# Editing a minibinder against an NAD(P)-binding domain-containing protein

The starting design is a 63-residue helical minibinder that rests on its target mainly through its first helix, its third helix and a short C-terminal tail. The target is an NAD(P)-binding domain-containing protein from the PVC group of bacteria.

Target sequence: MPPTKESVVLKIRDAFRGVPLGNGVGLQQGQAKDGGRKGLEERLRDEKLDWTLLRVADLNECSSSLSFFDAEGMRFHLPAFLIAELQGGLDRTSFIFHLTDLSDHSKSQLSMLSAAQKEAVREFLLFRRGDPEHEYDWPEIERALATYWRSEEEDARG

Starting binder sequence: KREKKKKDKKILKKLAPAIDEFKKENPEIGGVGREEFLEYARKKLPDEDDEDLERLVPEVIMR

Predicted starting complex, target first:
């Protein structure tokens, strides 16, 4: 039985509560990296403490950052992108690609997620797998759930 | 909006292996070479619009 959108939002908020940017790549910093720059000045203005303050407009303006976040940067920004995608607000990125492609680079970006944070992403994917509006994503979602986004129980069986 | 997302997905499925091959064929390019890969992608996917490729290449550039 797939989770509801509302339950997935709550799970994301709970799993990522209080996560800071730390030394990670910032949102505008990541976009600057797409332009070949280090983005040090952009990072000075980036949100660093509270990902719930990130605005959907800025996520769309900086959608290339999804490719340029390091692991800390991805951990900080991922909950904002997940919630924006659930609400239909992301219009500049194929966000689902960043959860289902699972290249070595993508896996390194996801490597700092806790078990609870991985479970929240798993719930997002389960919601989307039950959503007919995105049936064209279902094969890649199913592969990702069977390989990378396995539940704790599936991992324990091993 | 839905149709655009479906088309983007199809292009991304082609771009992901294309950048892997590009890196194998061009190991001497410092970094990934965004402009060089875009030229490669135009040749590999001649039926796709340049605007779509320019928008989608960043999604795979660090792969």

Along the binder's first helix, Arg2, Lys6 and Lys9 lie against the target's Tyr136, with acidic target residues nearby. The binder's Leu12, Ala16 and Val60 gather around the target's Phe97, while its tail reaches the target's Phe68, Asp101 and His105. From the second helix, the binder's Arg34 pairs with the target's Asp34.

Nothing here is measured: the structures and every effect on binding are a prediction model's estimates, presumably sensible ones. Each variant is compared with its parent, the best design up to that point.

## M62K

What happens when lysine replaces Met62 in the binder's tail? M62K is predicted to be strongly deleterious. Methionine nestles against the target's Ser67, Phe68 and His105, whereas the lysine variant has no reliable placement on the target. Lysine is similarly long and flexible, but its charged tip is probably costly to bury beside those rings. The starting design remains the parent.

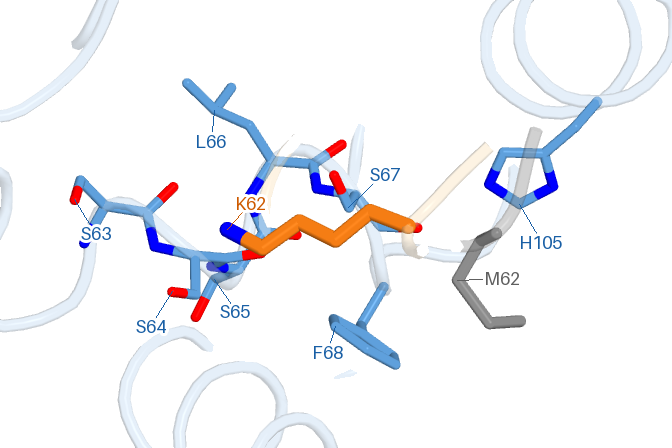
M62K laid onto the parent's pose near the target's Ser67, Phe68 and His105, with the old side chain gray, the new one orange and target residues blue. Here and below, any dashes link polar atoms that lie close in one sampled model; a bond that most other predictions lack is treated as absent in the text.

## V60K

How does lysine fare at position 60, at the end of the binder's third helix? V60K comes out far behind in the prediction and is dropped. Valine presses against the target's Phe97; Lys60 finds no lasting partner, and the binder sits differently. A compact, nonpolar side chain seems to suit this aromatic surface much better than a long, charged one.

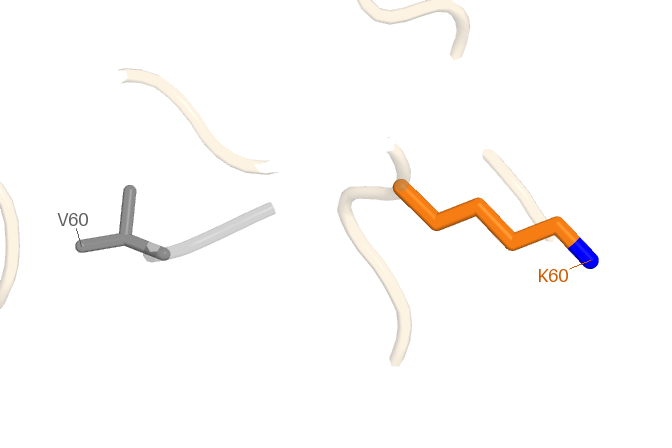
V60K, with the old binder laid onto the new pose and no target residue near enough to draw.

## R34S

Can serine stand in for Arg34 in the binder's second helix? R34S underperforms badly in silico, so arginine stays. The salt bridge to the target's Asp34 becomes a hydrogen bond to the same residue. Keeping a polar contact is apparently not enough, and arginine's positive charge and reach are the likely missing ingredients.

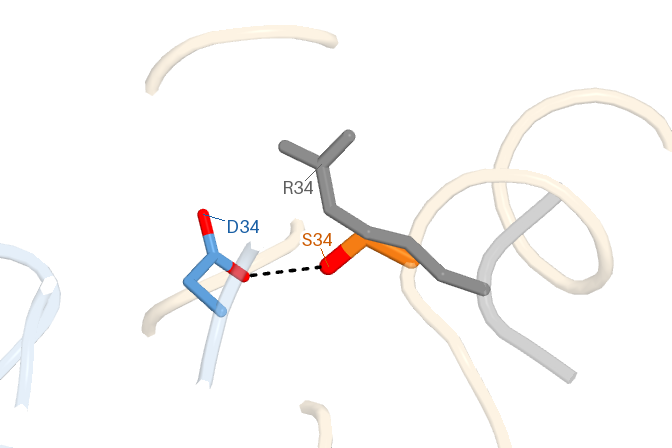
R34S beside the target's Asp34.

## R2N and E59H

What if the binder takes asparagine near the start of its first helix and histidine in its third? Together, R2N and E59H are predicted to be roughly neutral, and the parent is unchanged.

Asn2 keeps arginine's hydrogen bond to the backbone of the target's Glu133, but gives up the salt bridges to Glu133 and Glu135 and the contact with Tyr136. At position 59, glutamate hydrogen-bonds to the target's Thr93, His98 and Ser94 backbone, and through its own backbone to Ser67. Histidine retains the Ser67 and His98 bonds and rests against Ser63, Thr93 and His98. A loss at one position could be hiding a gain at the other, but the pair cannot tell us.

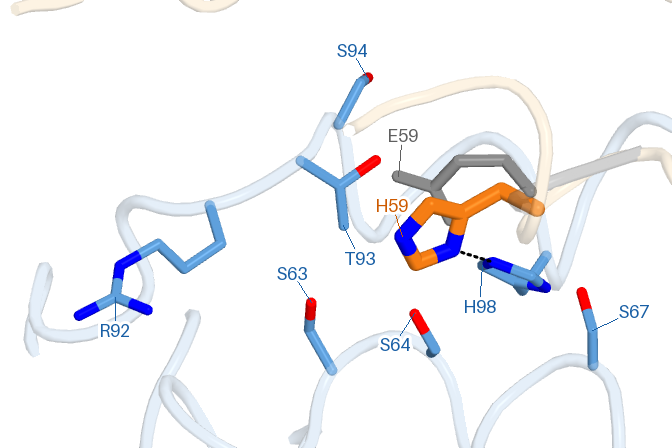
E59H among the target's Ser63, Ser67, Thr93, Ser94 and His98.

## L12F and E59L

What do phenylalanine in the binder's first helix and leucine in its third accomplish together? With L12F and E59L, the variant is predicted to bind much worse, and neither edit is kept.

Phe12 still touches the target's Phe97, as leucine does, and also reaches Asp101. Leu59 lies against the target's Phe97 and His98, but the hydrogen bonds of position 59 are gone. The binder's Lys5 also loses its bonds to the backbone of the target's Leu90 and Thr93 and ends up near the like-charged Arg128. Stripping a polar site of its partner is a plausible cause, though the bulkier Phe12 may share the blame.

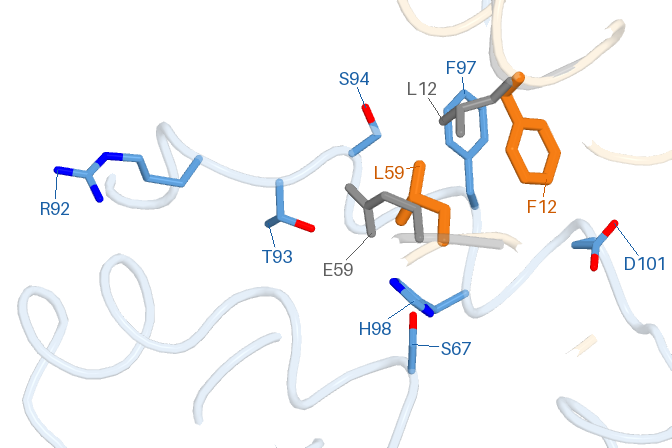
L12F and E59L near the target's Thr93, Phe97, His98 and Asp101.

## R63Q

How does glutamine do as the binder's last residue? The prediction puts R63Q far behind the parent, and it is set aside. Arg63 lies along the target's Asp101 and Ser103 and forms a salt bridge with the aspartate. With glutamine, the model cannot place the binder with confidence, suggesting that the positive charge helps pin the tail down.

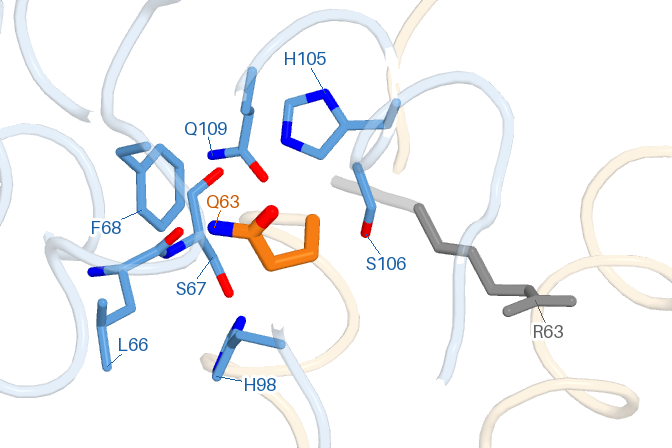
R63Q laid onto the parent's pose, with the target's Ser67, Phe68, His98 and His105.

## L12D

What about aspartate at position 12 of the binder's first helix? L12D is predicted to be highly deleterious and goes no further. Leucine covers part of the target's Phe97, while the aspartate variant yields no trustworthy pose. A short carboxylate favors water over an aromatic face and is also a poorer helix former; either could matter.

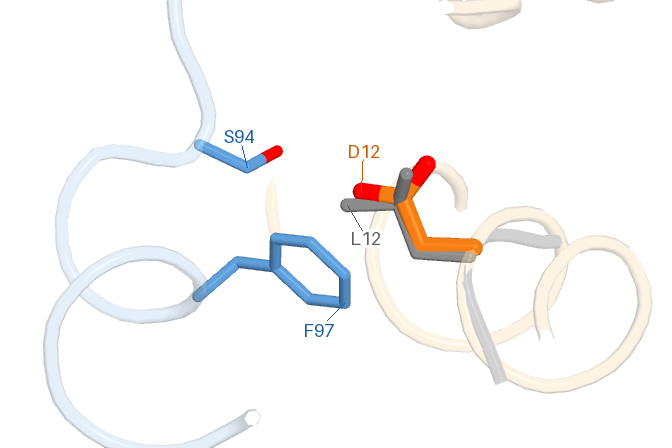
L12D laid onto the parent's pose beside the target's Ser94 and Phe97.

## E59R

What follows from reversing the charge at position 59 in the binder's third helix? E59R underperforms by a wide margin in silico, leaving the parent in place. Glutamate fits among the target's Ser67, Thr93, Ser94 and His98, but with arginine no convincing complex emerges. Arginine may be too long for this site, or be repelled by the target's nearby Arg92. Since histidine is tolerated alongside R2N, a negative charge does not appear essential.

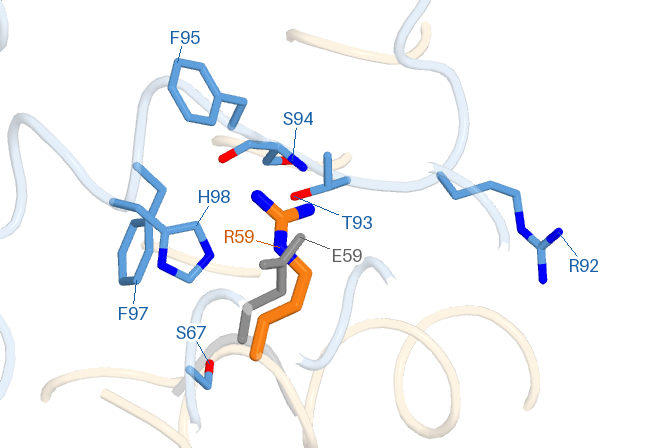
E59R laid onto the parent's pose among the target's Ser67, Arg92, Thr93 and His98.

## R2V and K5Y

Suppose valine and tyrosine replace two basic residues early in the binder's first helix: what then? R2V with K5Y is predicted to bind far worse, and both are discarded.

Val2 holds none of arginine's contacts with the target's Glu133, Glu135 and Tyr136. Tyr5 trades lysine's hydrogen bonds to the backbone of the target's Leu90 and Thr93 for packing against Thr93, His134 and Tyr136. The binder's Glu59 also rearranges, leaving the target's Thr93 and pairing with Arg92. The new contacts seemingly fail to repay the lost polar ones, but neither edit can be singled out.

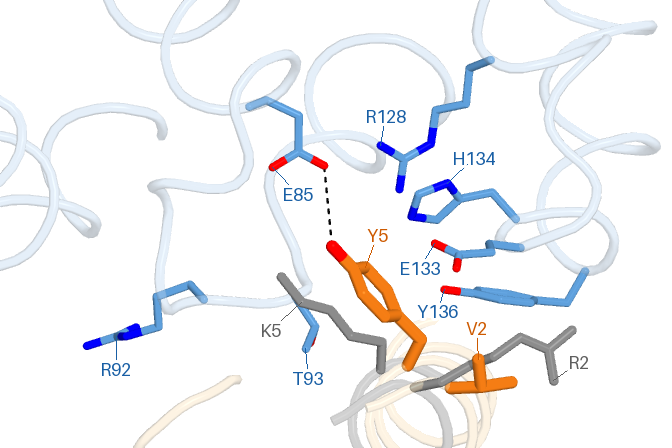
R2V and K5Y near the target's Thr93, Glu133, His134 and Tyr136.

## K9H and E59H

How does the binder respond to a histidine in each of its first and third helices? K9H with E59H comes out ahead in the prediction and becomes the new parent.

Like lysine, His9 leans on the target's Tyr136 and hydrogen-bonds to its backbone, but it exchanges a salt bridge with Glu140 for a hydrogen bond to Asp137. His59 again gives up glutamate's bonds to the target's Thr93 and Ser94, keeps those to Ser67 and His98, and fits against Ser63, Thr93 and His98. The binder's Arg2 loses its salt bridge to the target's Glu133. A ring that both packs and hydrogen-bonds plausibly suits each site, though neither edit is tested alone and the credit belongs to the pair.

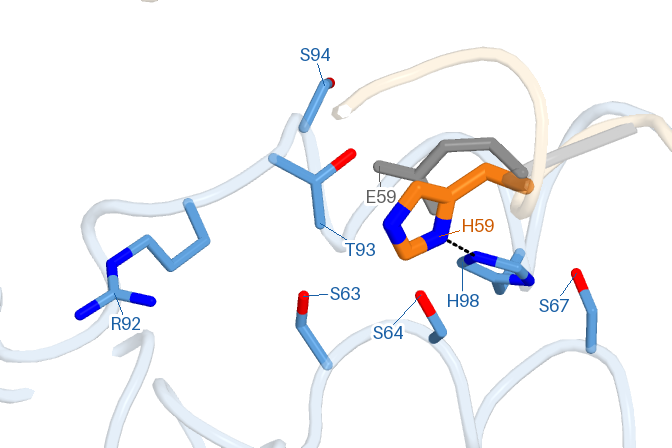
E59H with the target's Ser63, Ser67, Thr93 and His98.

## K6W

What does tryptophan do at position 6 of the binder's first helix? K6W outperforms the parent in silico and is carried forward with both histidines.

Lysine and tryptophan each lie against the target's Tyr136, but the indole offers a broader, more rigid surface, which may seat the helix better. Contacts also shift elsewhere: the binder's Asp8 gains a salt bridge with the target's Arg92, and its Lys4 settles against that arginine despite their like charges. The binder's His59 no longer packs against the target's Thr93.

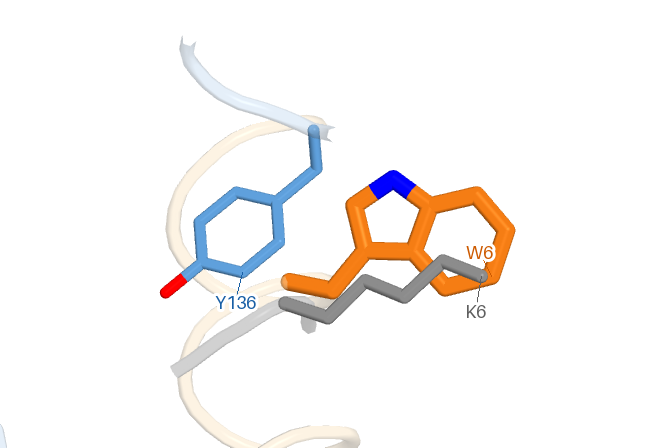
K6W beside the target's Tyr136.

## R55I

What is the effect of isoleucine at position 55 in the binder's third helix? R55I is predicted to be severely deleterious and is not adopted. Arg55 sits close to the target's Arg92, so removing its charge might be expected to relieve repulsion. Instead, the binder's placement becomes uncertain, a result the contacts do not explain.

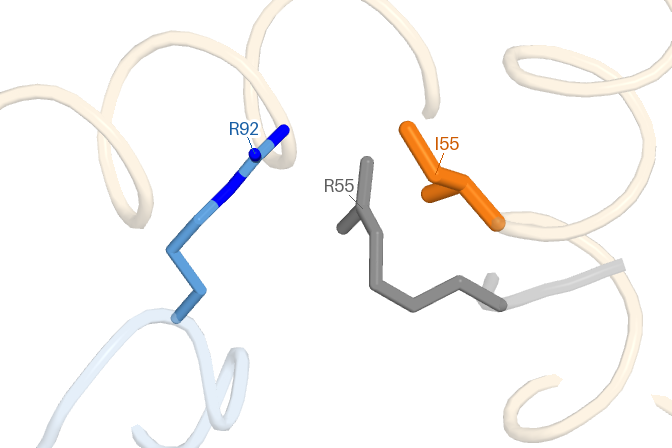
R55I laid onto the parent's pose near the target's Arg92.

## K4Q

And glutamine in place of Lys4, in the binder's first helix? K4Q is predicted to bind worse, so lysine is retained. Lys4 rests against the target's Arg92, whereas Gln4 makes no persistent contact, and the binder's Arg55 now packs against that arginine. The lysine's packing may be worth more than its like charge costs.

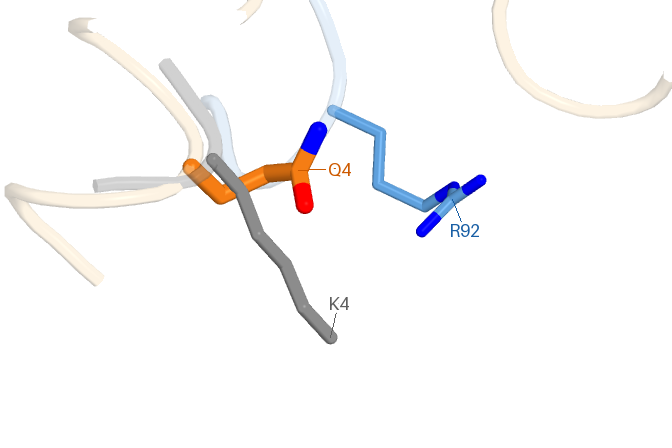
K4Q near the target's Arg92.

## W6K and R55I

What if isoleucine at binder position 55 is combined with a return to lysine at position 6? W6K with R55I comes out about level in the prediction, and the parent keeps Trp6 and Arg55.

Lys6 takes over tryptophan's contact with the target's Tyr136, and Ile55 only grazes Arg92. The binder's Asp52 gains a salt bridge with that arginine, while its Lys5 and Val32 meet the target's Asp91 and Phe68, respectively. These contacts may compensate. Since R55I fares so differently with Trp6 present, the predicted effects of edits evidently cannot just be added.

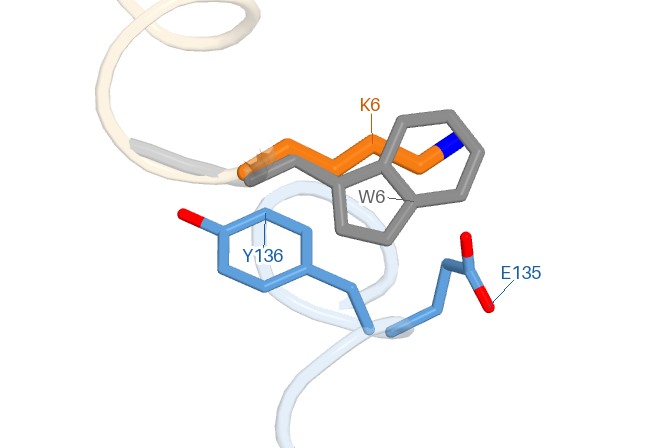
W6K beside the target's Glu135 and Tyr136.

## D47E

What does lengthening Asp47, in a binder loop, to glutamate change? D47E is predicted to be essentially neutral and is not taken up. Neither side chain engages the target consistently, and the charge is preserved, so little difference is to be expected.

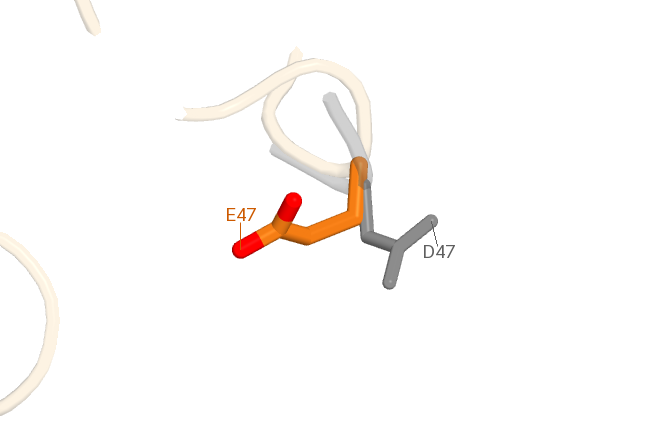
D47E, with no target residue close enough to draw.

## Y40F

What comes of removing the hydroxyl from Tyr40 in the binder's second helix? Y40F underperforms in silico, and tyrosine stays. Neither ring holds a contact with the target, yet the binder's Lys4 and Asp8 both let go of the target's Arg92. Meanwhile the binder's Pro58 gains packing with the target's Ser64, and its His59 bonds to the Ser94 backbone. The effect is presumably indirect, perhaps through the way the binder's helices sit together.

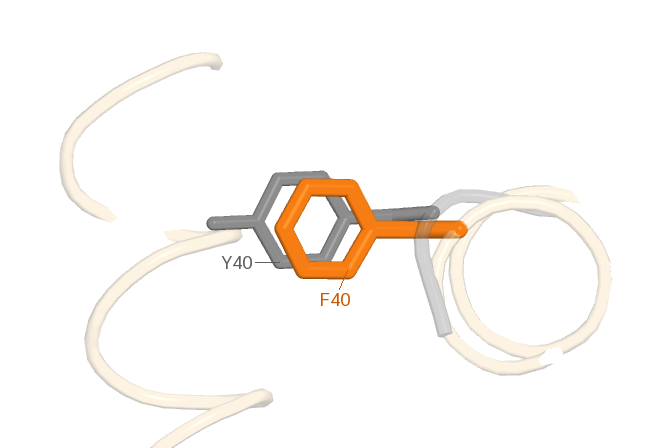
Y40F, with no target residue within drawing range.

## The resulting design

The best design carries K6W, K9H and E59H. It is predicted to bind better than the starting design, and its interface is modelled with confidence.

Final binder sequence: KREKKWKDHKILKKLAPAIDEFKKENPEIGGVGREEFLEYARKKLPDEDDEDLERLVPHVIMR

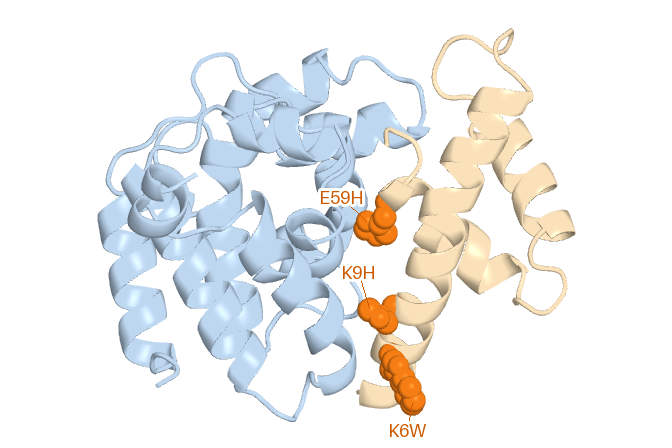
The final complex, with the target pale blue, the binder pale orange and the side chains that differ from the start as orange spheres.

## What this target wants from a binder

The predictions favor nonpolar side chains over the target's aromatic patches: the binder's Leu12 and Val60 on Phe97, and its Met62 by Phe68 and His105. Each charged replacement tried at these positions is strongly disfavored. They also favor long, positive side chains at binder positions 34 and 63, facing the target's Asp34 and Asp101, where the neutral polar substitutes fall well short.

Against the target's Tyr136, the preferred arrangement is tryptophan at binder position 6 with histidine at 9, the latter favored jointly with histidine at 59. Position 59 appears to need a moderately sized hydrogen-bonding side chain for the target's His98. Arginine there is best avoided, as are the combinations L12F with E59L and R2V with K5Y.

Finally, the predictions favor keeping the binder's Lys4 and, with Trp6 present, Arg55, although both sit near the target's like-charged Arg92. They also favor keeping Tyr40, which may support the interface without steadily touching the target.